# Designing a minibinder for AF_1993

The target is the uncharacterized protein AF_1993 from Archaeoglobus fulgidus.

Target sequence: NYYYEANYDKELVAYDEGVFNDRVHFTSELLGPGTYRIIAGGTGIVEDIEIIDRSGNVVAKHEDTTNLLYGSSNSFVVRVNYAPPNPGEEYEATIEIYRYVEK

Starting binder sequence: SKVRITIKIEADSPEEAKKLLEEILKFALELARKLGIRVRYRIKIEDGTIEIEIFVEAEDPEVAREFAKKIEQLAREIADQMGVKVEITIEVE

The two are predicted to dock like this:
């Protein structure tokens, strides 16, 4: 099931990690058109992955995965929302975003 | 105007499903560029199936409808040539 990864080069375009004890979010820089893999991880709860258009509107909200394969013909921003697994508990949050390029 | 095209691909092999997906995306992006419209898409990969949701926003409803019909026609044509089963749903806002 790695058809995109086996046949395309991918480029890491965003990475962040941190340790938190409260709700936080990660917001990417504006990403250009293309196909992306968005991987949210760590020891906390990933509540959702939001897609935000250039005007600042949330155009999609994904609550069903932490490994999202998504693309657009236009620029967009990714926002990932995290929560502690238990109130006040320290947790790690990570985000990796890759852009797929041909050849 | 907003249109959502959902294409569920049921293929015997990952290679067949990938080929159809790539043809659909290539065509969709090229058509969107020619029509001056914006598209977004999400790809879901599960054992034995690939699903792509294509979201179209166009100011002219006729353009969005034309896009959706052309994508459906292409997807069905290639699926038939490959012997691959597809389910296609078009939803108009």
């Amino acid at each position: 099931n790695y058809y995109y990864e086996a046949n395309y080069d991918k480029e890491l375009v965003a990475y962040d990690e941190g340790v938190f004890n409260d709700r936080v979010h990660f917001t990417s820089e504006l990403l250009g058109p293309g196909t992306y893999r968005i991987i949210a991880g760590g020891t906390g709860i990933v509540e959702d992955i939001e897609i935000i258009d250039r005007s600042g509107n949330v155009v999609a909200k994904h609550e069903d995965t932490t490994n999202l394969l998504y693309g657009s013909s236009n620029s967009f921003v990714v926002r990932v929302n995290y929560a502690p697994p238990n109130p006040g508990e320290e947790y790690e949050a990570t985000i990796e975003i890759y852009r797929y390029v041909e050849k | 105007s907003k249109v959502r095209i959902t294409i569920k691909i049921e293929a015997d092999s990952p290679e067949e499903a990938k080929k159809l997906l790539e043809e659909i995306l290539k065509f969709a992006l090229e058509l969107a560029r020619k029509l001056g419209i914006r598209v977004r898409y999400r790809i879901k990969i599960e054992d034995g199936t690939i699903e792509i949701e294509i979201f179209v926003e166009a100011e002219d409803p006729e353009v969005a409808r034309e896009f959706a019909k052309k994508i459906e026609q292409l997807a069905r044509e290639i699926a038939d040539q490959m012997g691959v089963k597809v389910e296609i749903t078009i939803e108009v806002e």

Every structure and change in binding here is computed, not measured.

Round 1. Swap in L25F and R38T, and the binder is predicted to end up slightly weaker than the starting design. Position 25, on the binder's first helix, only grazes the target's Tyr4, whether it holds leucine or phenylalanine. On the binder's second strand, Arg38 rests against the target's Asn74, while the shorter threonine just brushes that residue and its neighbors Ser72 and Ser73. Looser packing could explain the dip, but the two swaps cannot be judged separately. The starting design remains the current lead.

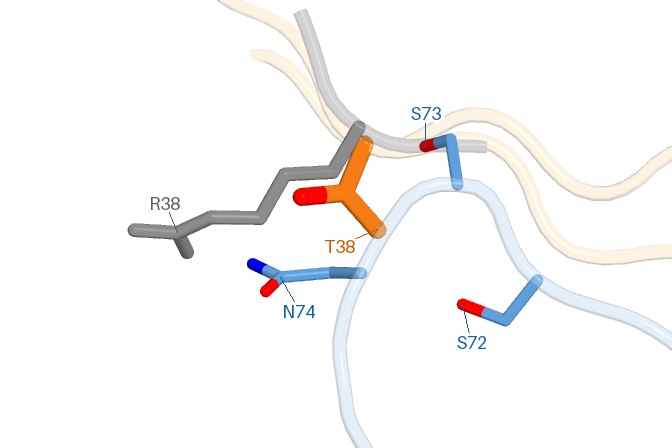
R38T beside the target's Ser72, Ser73 and Asn74, with the old side chain in gray, the new one in orange and target residues in blue. Throughout, dashed lines are the polar contacts of just the one model drawn; some don't hold up in repeat predictions, and the text doesn't count them.

Round 2. Predicted binding by the variant with I37Y and R38T surpasses that of the current lead. This time the binder's Thr38 both packs against the target's Asn74 and forms a hydrogen bond with it, a natural pairing for a hydroxyl and an amide. In the binder loop just before it, Tyr37 skims the target's Ser73 as lightly as isoleucine does. The hydrogen bond may help, but R38T also appears in round 1, so its value seems to depend on the accompanying swap. Both changes carry forward.

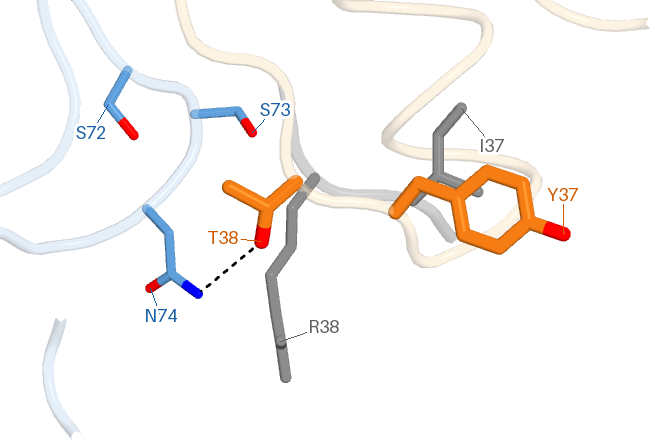
R38T and I37Y near the target's Ser72, Ser73 and Asn74.

Round 3. For Y37I with T38Y, the model reports impaired binding to the target. The binder's Tyr38 still leans on the target's Asn74 but lacks threonine's hydrogen bond, and position 37 keeps its faint contact with the target's Ser73. The missing bond is one possible cause, though neither swap is tested alone. The current lead keeps Tyr37 and Thr38.

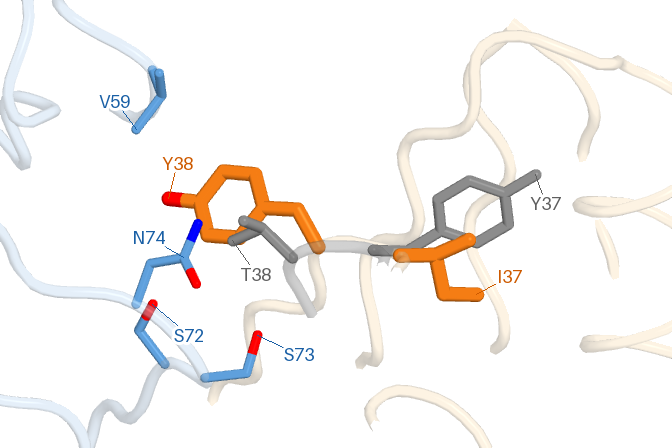
T38Y and Y37I with the target's Val59, Ser72, Ser73 and Asn74.

Round 4. Swap in Y37I and R40M, and the design is expected to bind much like the current lead. On the binder's second strand, Met40 lies against the target's Val59 and Tyr70 just as arginine does. That suggests a long, flexible side chain can do this job without a positive charge. Returning the binder's position 37 to isoleucine again leaves only a glancing contact with the target's Ser73. Neither swap is kept.

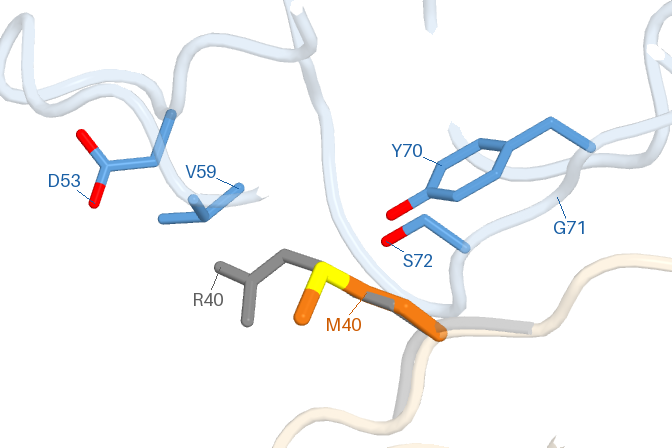
R40M among the target's Asp53, Val59, Tyr70, Gly71 and Ser72.

Round 5. Computed binding by the K2R variant resembles that of the current lead. Position 2 sits on the binder's first strand, where neither of these positively charged side chains makes a lasting contact with the target in this comparison. Elsewhere, the binder's Lys18, Leu21 and Ile45 pick up contacts with the target's Tyr3, with no evident benefit. Lys2 stays.

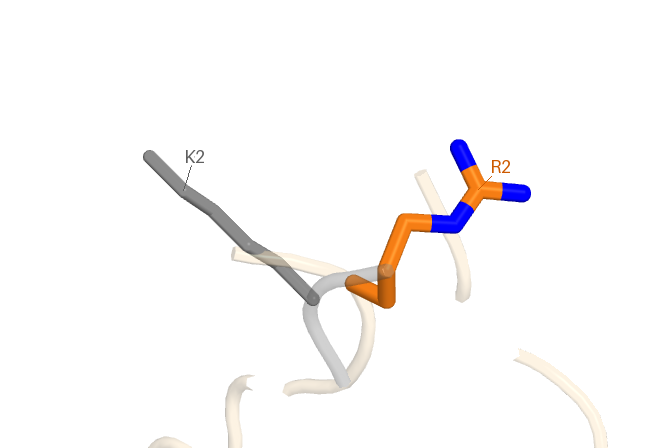
K2R, with no target residue near enough to be drawn.

Round 6. For K18F, R33Y, V39I and I50F together, the model gives greatly improved binding. On the binder's first helix, Lys18 packs against the target's Tyr3, Tyr4, Asn7 and Tyr8, and Phe18 keeps the first three of those contacts. On the binder's third strand, Phe50 reaches the target's Tyr3, whereas Ile50 has no consistent partner. The binder's Ile45 also settles against that tyrosine. A reasonable inference is that this tyrosine-rich patch suits aromatic rings, which can cover it without burying a charge.

The other two swaps change less at the interface. The binder's Ile39 preserves valine's backbone hydrogen bonds to the target's Ser73 and adds one to neighboring Ser72, while position 33 on the first helix stays out of contact. No single swap can claim the gain, and all four enter the current lead.

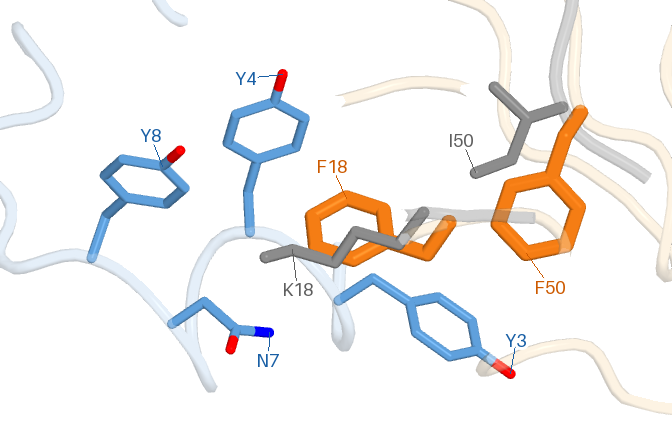
K18F and I50F with the target's Tyr3, Tyr4, Asn7 and Tyr8.

Round 7. Swap in K2R, K26R and T38F, and predicted binding ends up about level with the current lead. The binder's Phe38 keeps the packing against the target's Asn74, but its ring has no hydroxyl to continue the hydrogen bond. Meanwhile, the binder's Arg2 hydrogen-bonds to the backbone of the target's Val59, and the binder's Lys44 gains a salt bridge with the target's Asp64. Position 26, on the binder's first helix, engages nothing on the target either way. The gains and the loss may cancel, or each may be small. The set is dropped.

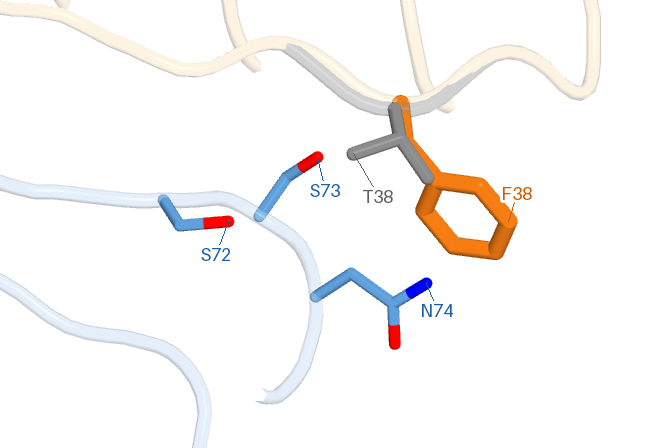
T38F beside the target's Ser72, Ser73 and Asn74.

Round 8. Modelled binding by the variant with E10T, Y33R, T38F and R65E is close to that of the current lead. Binder positions 10 (first strand), 33 (first helix) and 65 (second helix) have no stable target contact before or after. Phe38 trades threonine's hydrogen bond for packing across the target's Ser73 and Asn74. The binder's Arg42 now meets the target's Tyr70, while the binder's Leu29 loses touch with the target's Ser73. Undoing R33Y at no apparent cost hints that it contributes little to the gain in round 6. Nothing carries forward.

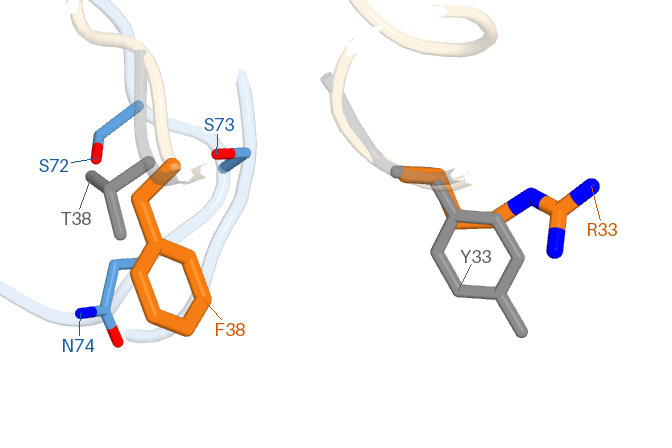
T38F and Y33R, shown with the target's Ser72, Ser73 and Asn74.

Round 9. With just T38F and R65E, the model finds binding essentially unaltered. The binder's Phe38 sits against the target's Asn74 without the hydrogen bond, and position 65 remains off the interface despite its reversed charge. As in round 8, the binder gains a contact from Arg42 to the target's Tyr70 and loses the one from Leu29 to the target's Ser73. Threonine's hydrogen bond therefore looks replaceable in this design. The current lead is unchanged.

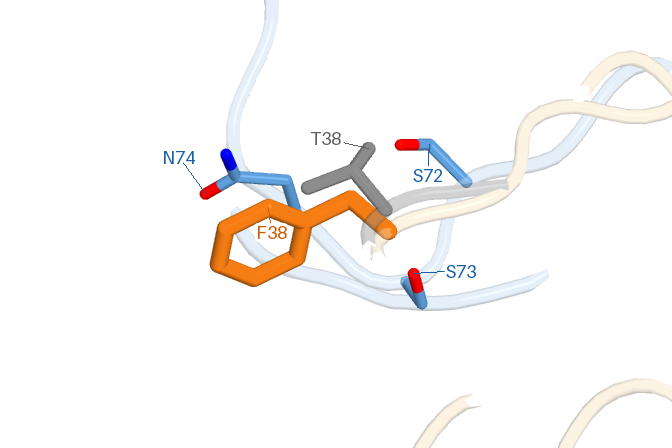
T38F next to the target's Ser72, Ser73 and Asn74.

Round 10. Swap in K26R, T38F and R65E, and the binder is predicted to hold on about as well as the current lead. Phe38 again gives up the hydrogen bond to the target's Asn74 while staying packed against it, and the binder's Arg42 again reaches the target's Tyr70. The binder's Leu29 keeps its contact this time, which makes no clear difference. Binder positions 26 and 65 still find no regular partner on the target, and the swaps are set aside.

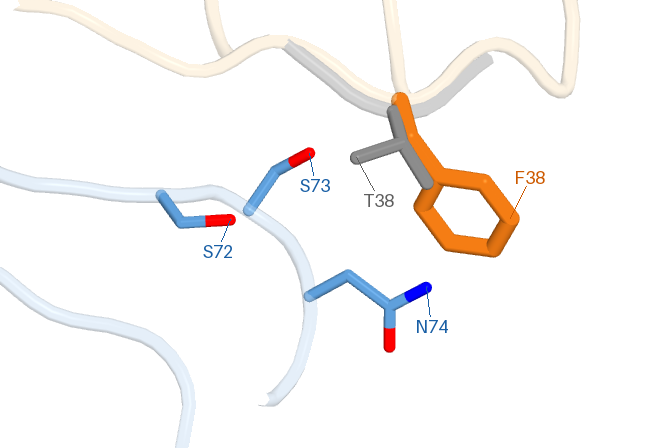
T38F and the target segment from Ser72 to Asn74.

Round 11. Computed binding by the variant carrying E10T, K19R, T38F, K70R and I71L roughly matches that of the current lead. Four of these binder positions make no sustained target contact with either residue: 10 on the first strand, 19 on the first helix, and 70 and 71 on the second helix. Phe38 covers the target's Ser73 and Asn74 but forfeits the hydrogen bond. The binder's Arg42 adds packing with the target's Tyr70, and the binder's Lys44 forms a salt bridge with the target's Asp64. As in round 7, that extra bridge comes with no overall gain, and none of the swaps is adopted.

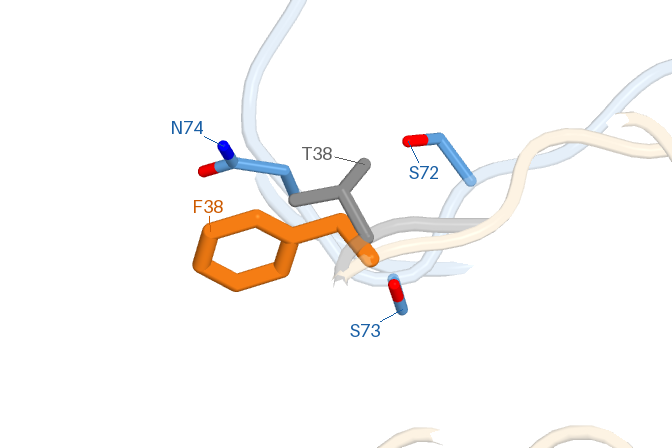
T38F alongside the target's Ser72, Ser73 and Asn74.

Round 12. For E10T, Y37I and T38F, the model returns slightly improved binding. The contacts are familiar: the binder's Phe38 packs against the target's Asn74 without threonine's hydrogen bond, and the binder's Arg42 picks up the target's Tyr70. Binder position 37 still only grazes the target's Ser73, and position 10 stays clear of the interface. Similar patterns appear in rounds with no gain, so the contacts do not explain this small edge. All three swaps join the current lead.

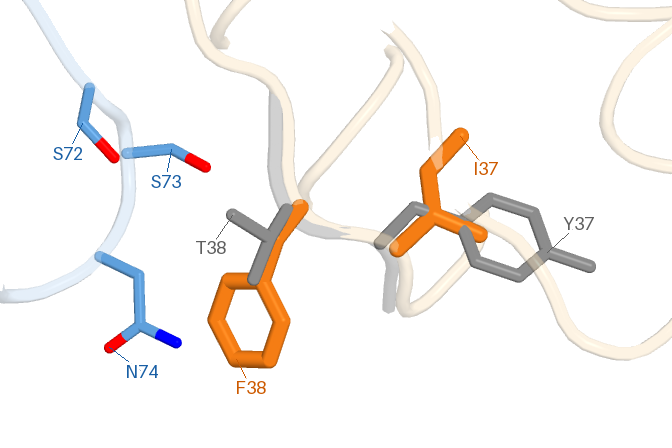
T38F and Y37I near the target's Ser72, Ser73 and Asn74.

Round 13. Swap in F38Y, and the design is expected to bind about like the current lead. The binder's Tyr38 keeps phenylalanine's contact with the target's Asn74 and extends to the adjacent Ser73. The binder's Arg40 gains a hydrogen bond to the backbone of the target's Val59, while the binder's Ile45 parts from the target's Asn1. This lone swap suggests that either ring serves here, so the setback in round 3 is unlikely to reflect a general problem with tyrosine at this position. Phe38 stays.

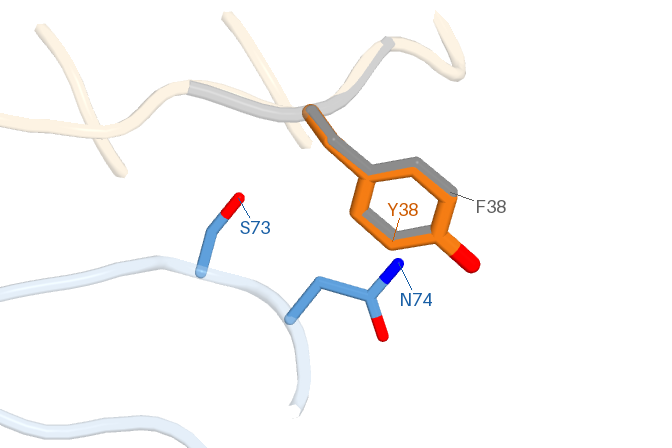
F38Y beside the target's Ser73 and Asn74.

Round 14. Predicted binding by the variant with F38L, R40V and K44N trails far behind that of the current lead. All three swaps lie on the binder's second strand. Leu38 still packs against the target's Asn74. Val40 touches the target's Tyr70 and Ser72, but loses arginine's packing with Val59 and its hydrogen bond to Tyr70. Asn44 gives up lysine's faint contact with the target's Asp64. The binder also loses the backbone hydrogen bond from Ile39 to the target's Ser72 and the packing from Arg42 to the target's Tyr70. Since methionine is tolerated at position 40 in round 4, valine's short reach is a plausible cause, though the other swaps may share the blame. All three are discarded.

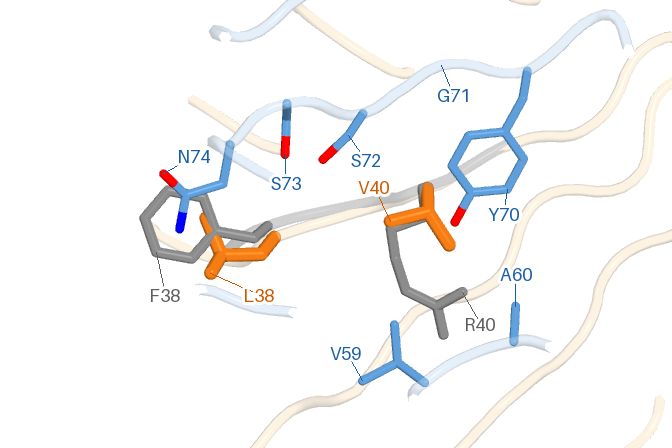
R40V and F38L with target residues including Val59, Tyr70, Ser72 and Asn74.

The best design overall is the one from round 12, which is predicted to bind far better than the start. It carries E10T, K18F, R33Y, R38F, V39I and I50F, with position 37 back at its original isoleucine.

Final binder sequence: SKVRITIKITADSPEEAFKLLEEILKFALELAYKLGIFIRYRIKIEDGTFEIEIFVEAEDPEVAREFAKKIEQLAREIADQMGVKVEITIEVE

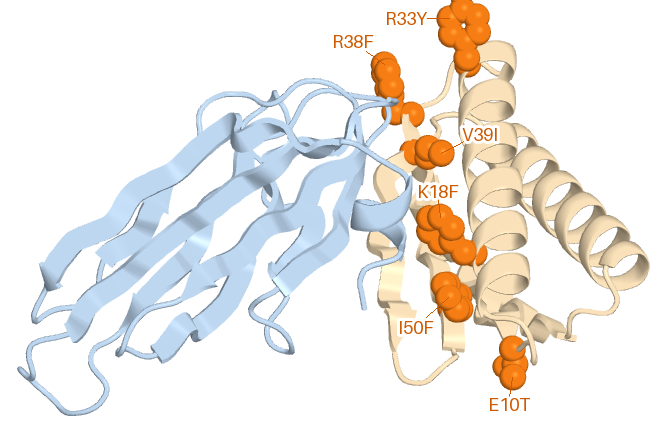
The whole final complex, with the target in pale blue, the binder in pale orange and side chains that differ from the start as orange spheres.

So what does this target want from a binder? The predictions favor a strand that pairs backbone to backbone with the target, joining the binder's Ile39, Tyr41 and Ile43 to the target's Ser73, Gly71 and Leu69, respectively. Along that strand, Tyr41 also hydrogen-bonds to the target's Gly34 and Thr35, and Arg42 forms a salt bridge with the target's Asp64, although neither binder residue is ever varied. A long side chain at binder position 40, arginine or methionine, spans the target's Val59 and Tyr70. Position 38 is more forgiving, with threonine, phenylalanine and tyrosine each workable against the target's Asn74 in a suitable background.

The predictions also favor nonpolar cover for the target's Tyr3 and Tyr4. The largest gain comes with phenylalanines at binder positions 18 and 50, introduced in a group that includes Ile39. The main thing to avoid is shortening the side chains at binder positions 38, 40 and 44 together, with position 40 the likeliest weak point. Swaps away from the interface, including lysine-to-arginine exchanges on the helices, show no clear predicted benefit.